Student: The target is beta-hydroxyacyl-ACP dehydratase from Companilactobacillus: MTTKPENLIPQRYPFEFIDKFVRVEAGVEASAIKLISINEWFFSQDNPNNLIVPRPFVIEMMAQTGVGAILSLHEGENLNVFFGGIRNAMFFKDIVPGDVLNITVKMKKIKGKVGLGSGIVLRNEVVICKADLIFIIEG

The starting nanobody is: EVQLVESGGGLVQPGGSLRLSCAASGGTFGVGAMGWFRQAPGKEREFVAAIGLMVGLTAYADSVKGRFTISADNSKNTAYLQMNSLKPEDTAVYYCAKKLLLKRFDWGQGTLVTVSS

The two are predicted to dock like this:
Amino acid sequence: MTTKPENLIPQRYPFEFIDKFVRVEAGVEASAIKLISINEWFFSQDNPNNLIVPRPFVIEMMAQTGVGAILSLHEGENLNVFFGGIRNAMFFKDIVPGDVLNITVKMKKIKGKVGLGSGIVLRNEVVICKADLIFIIEG
Amino acid sequence: EVQLVESGGGLVQPGGSLRLSCAASGGTFGVGAMGWFRQAPGKEREFVAAIGLMVGLTAYADSVKGRFTISADNSKNTAYLQMNSLKPEDTAVYYCAKKLLLKRFDWGQGTLVTVSS
């Protein structure tokens, strides 16, 4: 019995940048988990032979984690939070299917409309990525 | 809660172009992602394109790569889908969707695109 597999690839949902928040301290810190599955939509974007998480997705994961800390400080408000950029980004190791990522963003300063955060991504206690994150907060 | 209003659908000849817009109101804009899905008669809803609103990373279904371009204008709380080189198989109701962090998708009501001679 032979089955052709090309019609069996499940539809993936993009935009699943983090799977859950583990800790949120309003205006101070947030931590999240992301499990990297082989079925992630970003693996089929370019070449199916390249099963490495693109660096921009890692930045998005950190940014969305940091937003959790910012929005929790302003609960009940219709607050817009925009990404202002990154600084000092360092990527030490590739991320592949099967990895479980622990993402932490600590808010260094929230002053006026600007939030500055420090992001770190761990895999099994090993630092995978670090970056400084800039958020623009408009309400 | 977020309300999404699509516009820009219509009847177009094969090879033609359309630009869909999705205006978001209420809720938080600039965070999460927005995208487009489509549903042809008798078929399941399928992914078309998406953009991460913070970093601007885009994704496309293979069937539309090179022909469709997604973009967002945070100052207008609006996402756009520029559809070029349209084919009859692009005929569908196009739905805008928005996702805020871990929440479920919010959906628009859809706009019909018909590609026919």

Every structure and every effect on binding here comes from computation, not experiment.

Would I regret ordering a nanobody with Met54 to Leu, Leu57 to Pro and Lys99 to Arg?

Tutor: No, predicted binding improves, and this candidate becomes the current lead. In CDR2, Leu54 keeps methionine's contacts with target Ala63, Gln64 and Val67, trades Phe83 and Phe135 for Val81, and adds a backbone hydrogen bond to Glu60. Pro57 stays against target Pro56 and Phe57 and also reaches Glu60, which now bonds to the binder's Gly56 backbone. In CDR3, Arg99 retains target Phe15 and gains a salt bridge with Glu16. The new polar links plausibly help, though no substitution is tested alone.

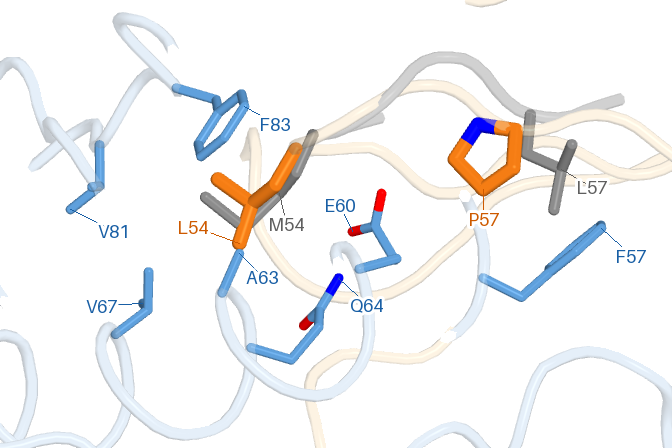
Met54 to Leu and Leu57 to Pro near target Phe57, Glu60 and Val81, with old side chains gray, new ones orange and target residues blue. In every panel, a dashed line is a polar contact in that particular model; a bond that most other predictions lack is treated as absent in the text.

Student: Tell me if Ala59 to Ile with Arg99 to Tyr compromises binding.

Tutor: Yes, severely, in the prediction. No reliable bound arrangement emerges, so the new contacts are unknown. In the current lead, Ala59 rests on target Trp41 and Arg99 pairs with target Glu16. Isoleucine may crowd the first site, and tyrosine lacks the charge for the second.

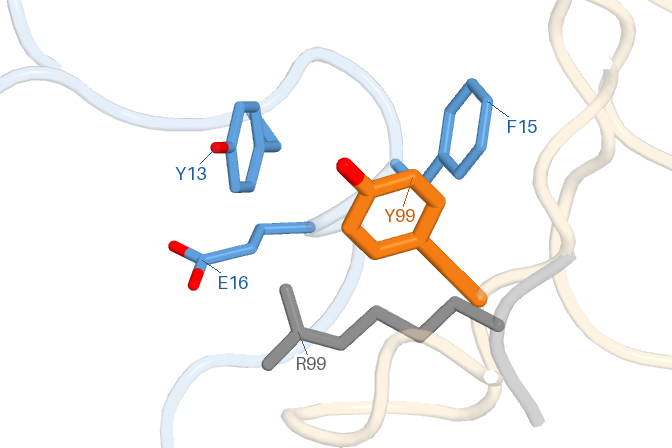
Arg99 to Tyr, overlaid on the current lead's pose, near target Tyr13, Phe15 and Glu16.

Student: Pick the word for binding with Leu100 to Phe, Leu102 to Gly and Lys103 to Arg: stronger or weaker?

Tutor: Stronger, as modelled, so all three carry forward. Leu102 lies against target residues Ile18 through Phe21; glycine gives that up and makes a backbone hydrogen bond to target Glu16, perhaps because it lets the loop bend differently. Phe100 grazes target Phe21 and Gln64, where leucine has no stable contact. Neither residue at binder position 103 steadily engages the target.

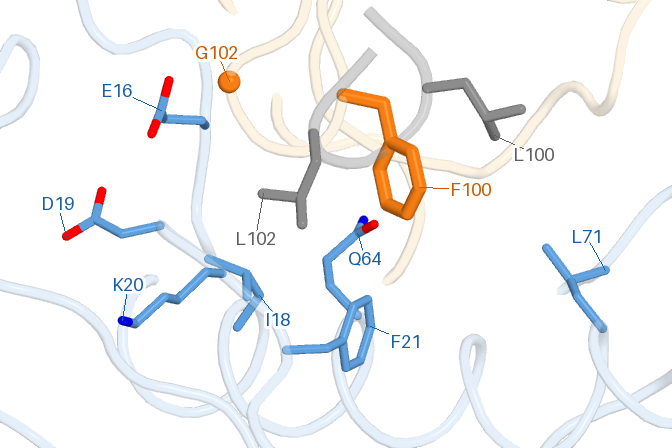
Leu102 to Gly and Leu100 to Phe near target Glu16, Ile18, Phe21 and Gln64.

Student: Is Gly30 to Ser with Phe105 to Ala something I'd regret ordering?

Tutor: No, computed binding improves, making this the current lead. In CDR1, Gly30 only brushes target Gln64 and Val81, whereas Ser30 hydrogen-bonds through its backbone to Gln64 and also bonds to Val81's backbone. Ala105 gives up most of phenylalanine's contact with target Phe15, while binder Thr28 gains target Leu71. The CDR1 anchoring may outweigh the lost aromatic packing.

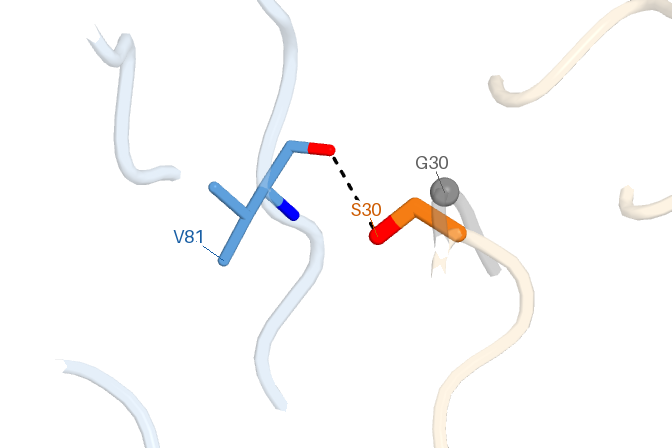
Gly30 to Ser beside target Val81.

Student: Do Ser30 to Phe, Leu54 to Ser and Leu101 to Phe compromise binding?

Tutor: Yes, predicted binding falls sharply. Phe30 loses serine's hydrogen bonds. Leu54 now nestles among target Ala63, Gln64, Val67, Val81, Phe82 and Phe83, but Ser54 reaches only Phe83 among these, probably leaving a greasy pocket underfilled. Phe101 exchanges target Lys20 for Gln64 and Val67, without rescuing the candidate.

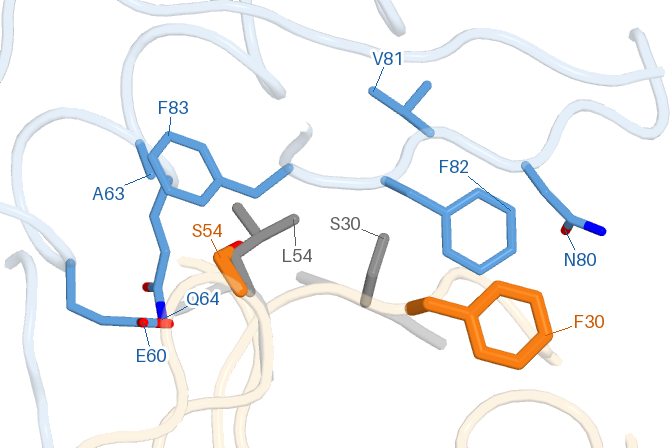
Leu54 to Ser and Ser30 to Phe near target Gln64, Val81 and Phe83.

Student: Stronger or weaker with Ser30 to Thr, Gly32 to Leu and Leu54 to Ile?

Tutor: Much weaker, by prediction. Thr30 touches target Leu71 but drops serine's bonds to Gln64 and Val81. Leu32 keeps its backbone bond and adds packing against target Gln64 and Val67, while Ile54 loses target Val81 and Phe82. Threonine and isoleucine both branch close to the backbone, so shape may matter even when the chemistry stays similar.

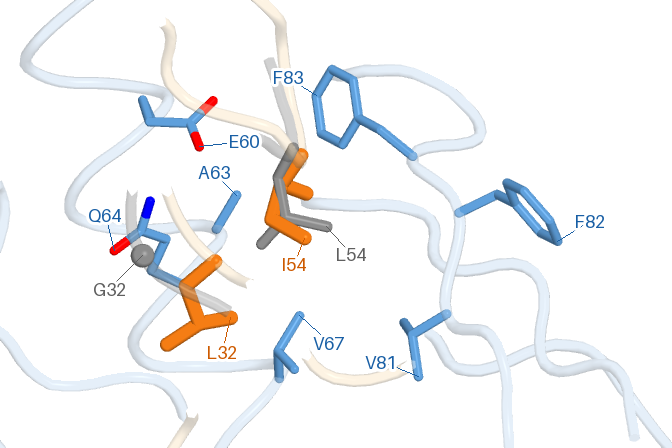
Leu54 to Ile and Gly32 to Leu near target Gln64, Val67, Val81 and Phe82.

Student: Would I regret Met34 to Trp, Pro57 to Asn and Arg99 to His?

Tutor: Probably; expected binding is far worse, with no dependable placement on the target. The candidate removes the proline lying against target Pro56, Phe57 and Glu60, and mostly neutral histidine is unlikely to replace arginine's salt bridge. Met34 only skims target Phe15, and tryptophan's fit there is unknown.

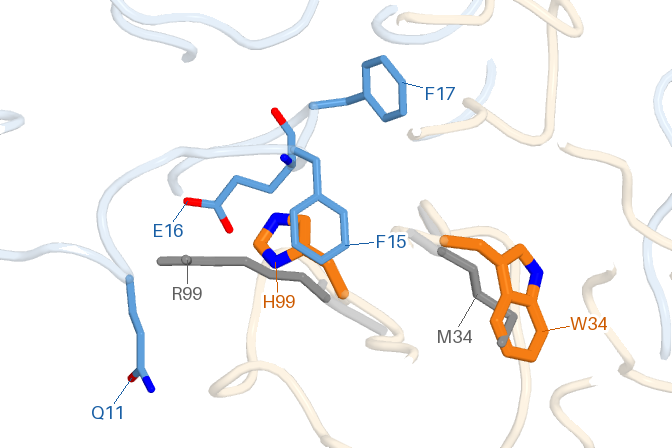
Arg99 to His and Met34 to Trp, overlaid on the current lead's pose, near target Phe15, Glu16 and Phe17.

Student: Tell me whether Val55 to Leu with Thr58 to Pro hurts binding.

Tutor: It does, badly, in the model, and the complex is too uncertain to read. Val55 sits against target Ile59, Glu60 and Phe83, with its backbone bonded to Glu60; Thr58 just brushes target Phe57. A longer side chain or a rigid proline could disturb this CDR2 stretch.

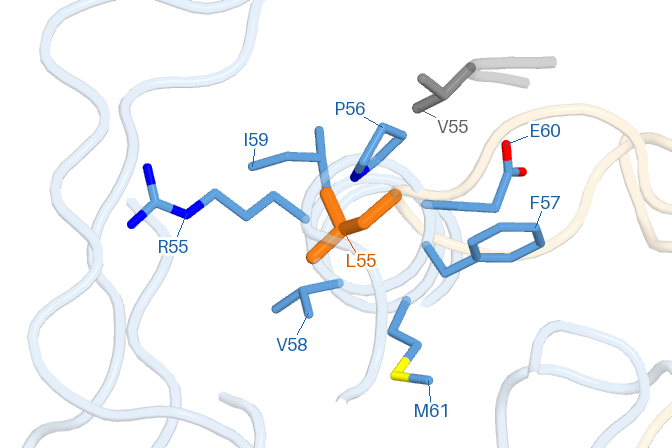
Val55 to Leu, overlaid on the current lead's pose, near target Ile59 and Glu60.

Student: Which word fits Gly52 to Thr, Val55 to Tyr and Arg99 to Leu: stronger or weaker?

Tutor: Weaker by a wide predicted margin, with no trustworthy pose. Gly52 lightly touches target Phe17, Trp41 and Glu60, possibly with little room for a side chain. Tyrosine is much bulkier than Val55, and Leu99 cannot form a salt bridge with target Glu16. Any of these could contribute.

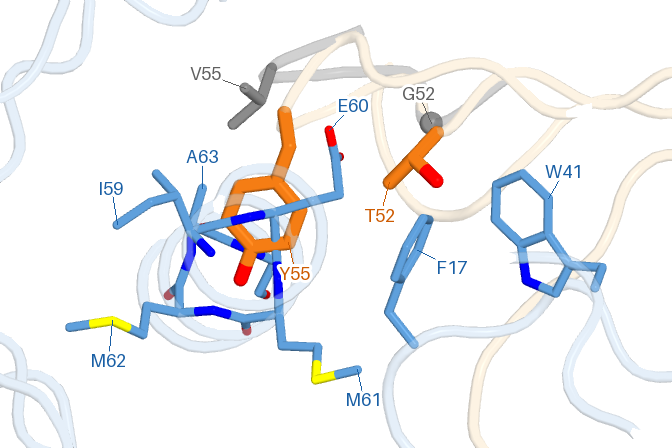
Val55 to Tyr and Gly52 to Thr, overlaid on the current lead's pose, near target Phe17, Trp41, Ile59 and Glu60.

Student: Would I be sorry to order Ala50 to Phe with Leu53 to Val?

Tutor: Probably; modelled binding gets worse. Phe50 keeps alanine's contacts with target Phe15 and Trp41 and adds Phe17 and Phe57, while Val53 preserves the backbone bond to target Glu60. However, binder Ala59 loses target Trp41, and Ser30 loses its bond to target Gln64. The ring may gain its contacts by shifting the rest of the binder.

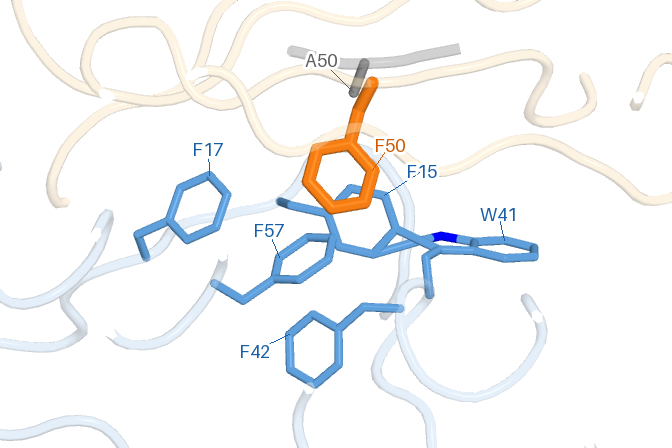
Ala50 to Phe among target Phe15, Phe17, Trp41 and Phe57.

Student: Is binding compromised by Thr28 to Ala with Arg99 to Tyr?

Tutor: Yes, the computed loss is large, and the nanobody has no clear placement. Thr28 normally meets target Leu71, which alanine may not reach. Tyrosine again removes the charge facing target Glu16, a recurring suspect, although never the only change.

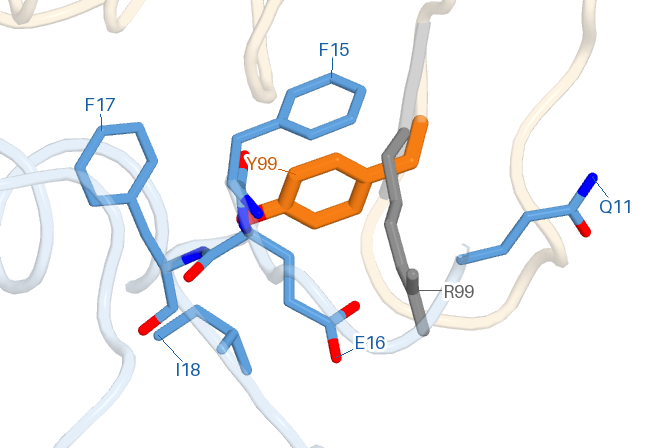
Arg99 to Tyr, overlaid on the current lead's pose, near target Gln11, Phe15 and Glu16.

Student: Choose for Ala50 to Thr, Leu54 to Gln and Val55 to Ala: stronger or weaker?

Tutor: Far weaker, the prediction says. Thr50 keeps target Trp41 but loses Phe15. Gln54 hydrogen-bonds to the backbone of target Val81, yet gives up packing against Gln64, Val81 and Phe82. Ala55 no longer reaches target Ile59. The added bond seems poor compensation for thinner hydrophobic packing.

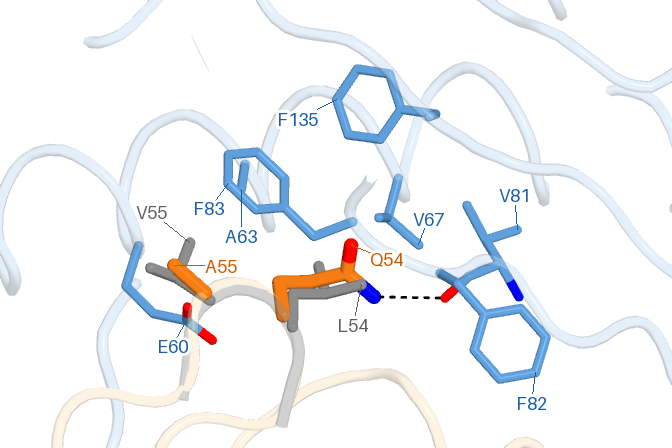
Leu54 to Gln and Val55 to Ala near target Glu60, Val81 and Phe83.

Student: Are Phe29 to Ser, Ala50 to Val and Leu53 to Asn substitutions I'd regret?

Tutor: Probably; predicted binding drops steeply. Their own contacts explain little: Ser29 grazes target Leu79 instead of Asn80, Val50 retains target Phe15 and Trp41, and Asn53 keeps the backbone bond to target Glu60. Elsewhere, binder Ser30 loses its hydrogen bonds and Thr28 leaves target Leu71, suggesting that CDR1 shifts.

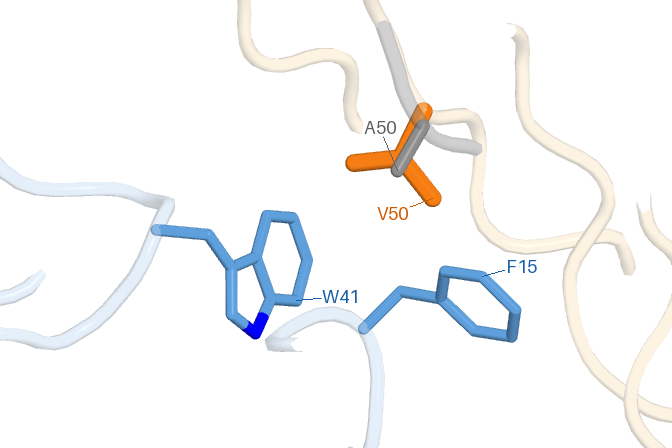
Ala50 to Val beside target Phe15 and Trp41.

Student: Tell me if Ala33 to Ile, Ala50 to Asp and Leu54 to Asn compromise binding.

Tutor: Yes, heavily, as computed, leaving no convincing complex. Ala33 rests on target Phe15 and Phe17, Ala50 on target Phe15 and Trp41, and Leu54 in its largely hydrophobic pocket. Burying aspartate or asparagine in such places costs favorable interactions with water, and isoleucine may crowd the rings.

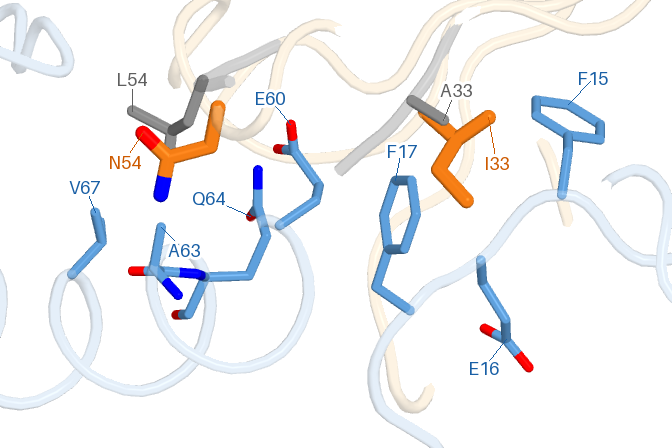
Leu54 to Asn and Ala33 to Ile, overlaid on the current lead's pose, near target Phe15, Phe17, Ala63 and Val67.

Student: Stronger or weaker for Pro57 to Gly with Thr58 to Arg?

Tutor: Much weaker in the model. Proline's packing against target Pro56, Phe57 and Glu60 gives way to glancing contacts with Trp41, Phe57 and Glu60. Arg58, like threonine, hardly touches target Phe57, and binder Asp62 loses target Gln45. Removing the proline ring may cost both surface fit and loop rigidity.

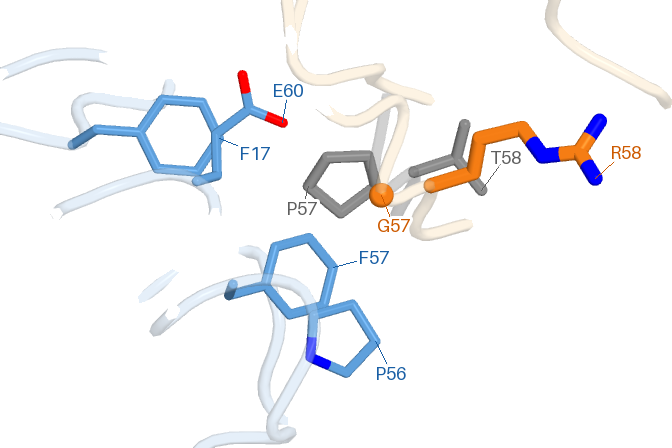
Pro57 to Gly and Thr58 to Arg near target Pro56, Phe57 and Glu60.

Student: Would I regret ordering Leu54 to Phe with Arg99 to Tyr?

Tutor: Probably; binding is predicted to be far worse. Phe54 reaches target Phe135 but loses Gln64, Val67 and Val81, so being hydrophobic may not be enough. Tyr99 keeps target Phe15 and adds Gln11, but the Glu16 salt bridge is gone.

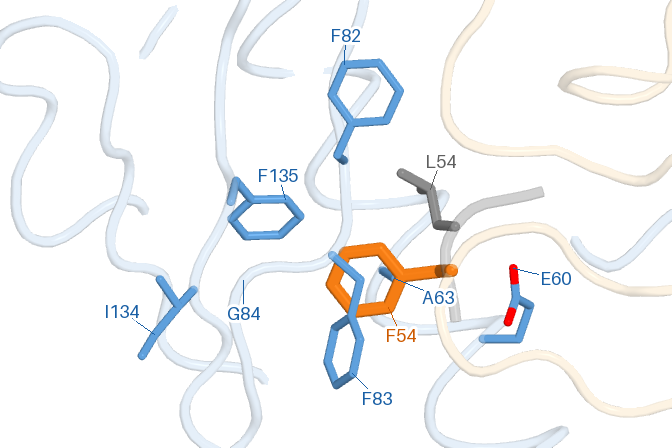
Leu54 to Phe near target Ala63, Phe82, Phe83 and Phe135.

Student: Does binding suffer with Phe29 to Ser, Gly35 to Tyr and Gly56 to Leu?

Tutor: Yes, greatly, according to the prediction, which settles on no reliable pose. In the current lead, Phe29 skims target Asn80, Gly35 skims target Phe15, and Gly56 bonds through its backbone to target Glu60. Large side chains replacing glycines could clash or distort the backbone.

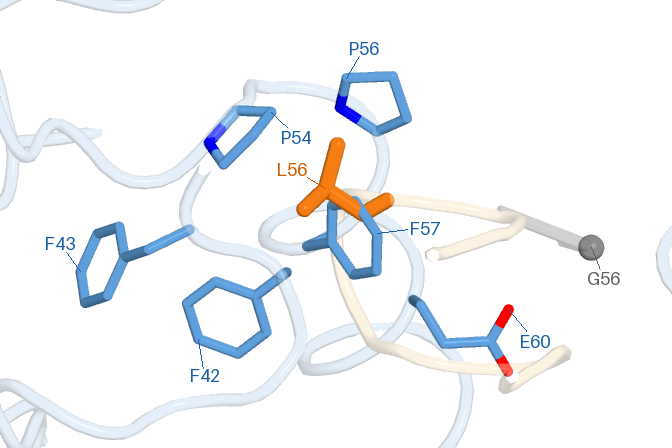
Gly56 to Leu, overlaid on the current lead's pose, near target Pro56, Phe57 and Glu60.

Student: Pick the word for Thr28 to Phe with Gly52 to Asn: stronger or weaker?

Tutor: Far weaker, as modelled, and the new contacts cannot be assigned. Both substitutions add bulk, one where Thr28 meets target Leu71, the other where Gly52 brushes target Phe17, Trp41 and Glu60. Crowding at binder position 52 would also fit the earlier threonine candidate, but remains a guess.

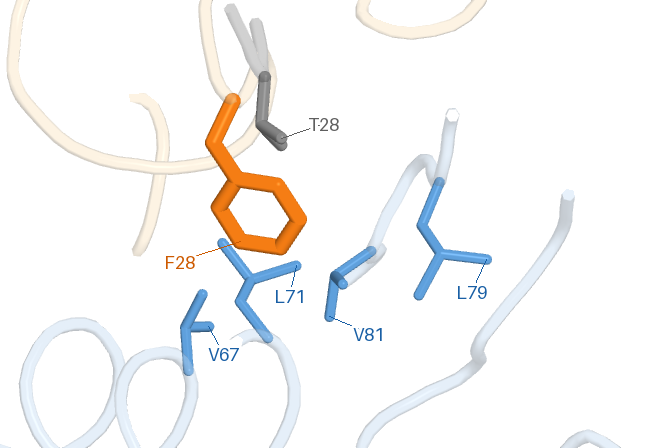
Thr28 to Phe, overlaid on the current lead's pose, near target Val67, Leu71, Leu79 and Val81.

Student: Which design comes out best overall?

Tutor: The current lead, predicted to bind far better than the start, with a confidently modelled interface. It carries Gly30 to Ser, Met54 to Leu, Leu57 to Pro, Lys99 to Arg, Leu100 to Phe, Leu102 to Gly, Lys103 to Arg and Phe105 to Ala.

Its sequence is: EVQLVESGGGLVQPGGSLRLSCAASGGTFSVGAMGWFRQAPGKEREFVAAIGLLVGPTAYADSVKGRFTISADNSKNTAYLQMNSLKPEDTAVYYCAKRFLGRRADWGQGTLVTVSS

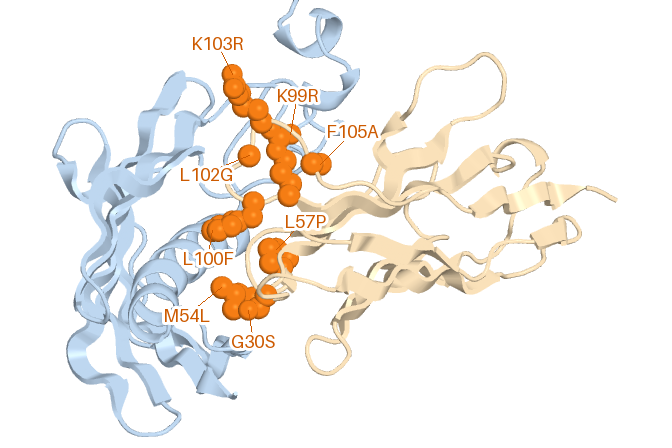
The whole final complex, target pale blue and binder pale orange, with side chains that differ from the start as orange spheres.

Student: What does this target want from a binder?

Tutor: The predictions favor a CDR2 whose backbone, from Leu53 through Gly56, hydrogen-bonds to target Glu60. Its side chains should be hydrophobic and closely fitted: Leu54 between the target's helix at Ala63 to Val67 and strand at Val81 to Phe83, Val55 against target Ile59, and Pro57 against target Pro56 and Phe57.

They also favor small residues at binder positions 33 and 50, facing the aromatic patch of target Phe15, Phe17 and Trp41, and serine at 30, bonding to target Gln64 and Val81. In CDR3, positively charged Arg99 pairs with target Glu16, while Phe100 and Leu101 cover target Phe21.

Because the substitutions come in groups, each preference is an inference. With that caution, the predictions argue against removing the charge at binder position 99, reshaping 54, 55 or 57 or making them polar, and enlarging Ala50, Gly52 or Gly56.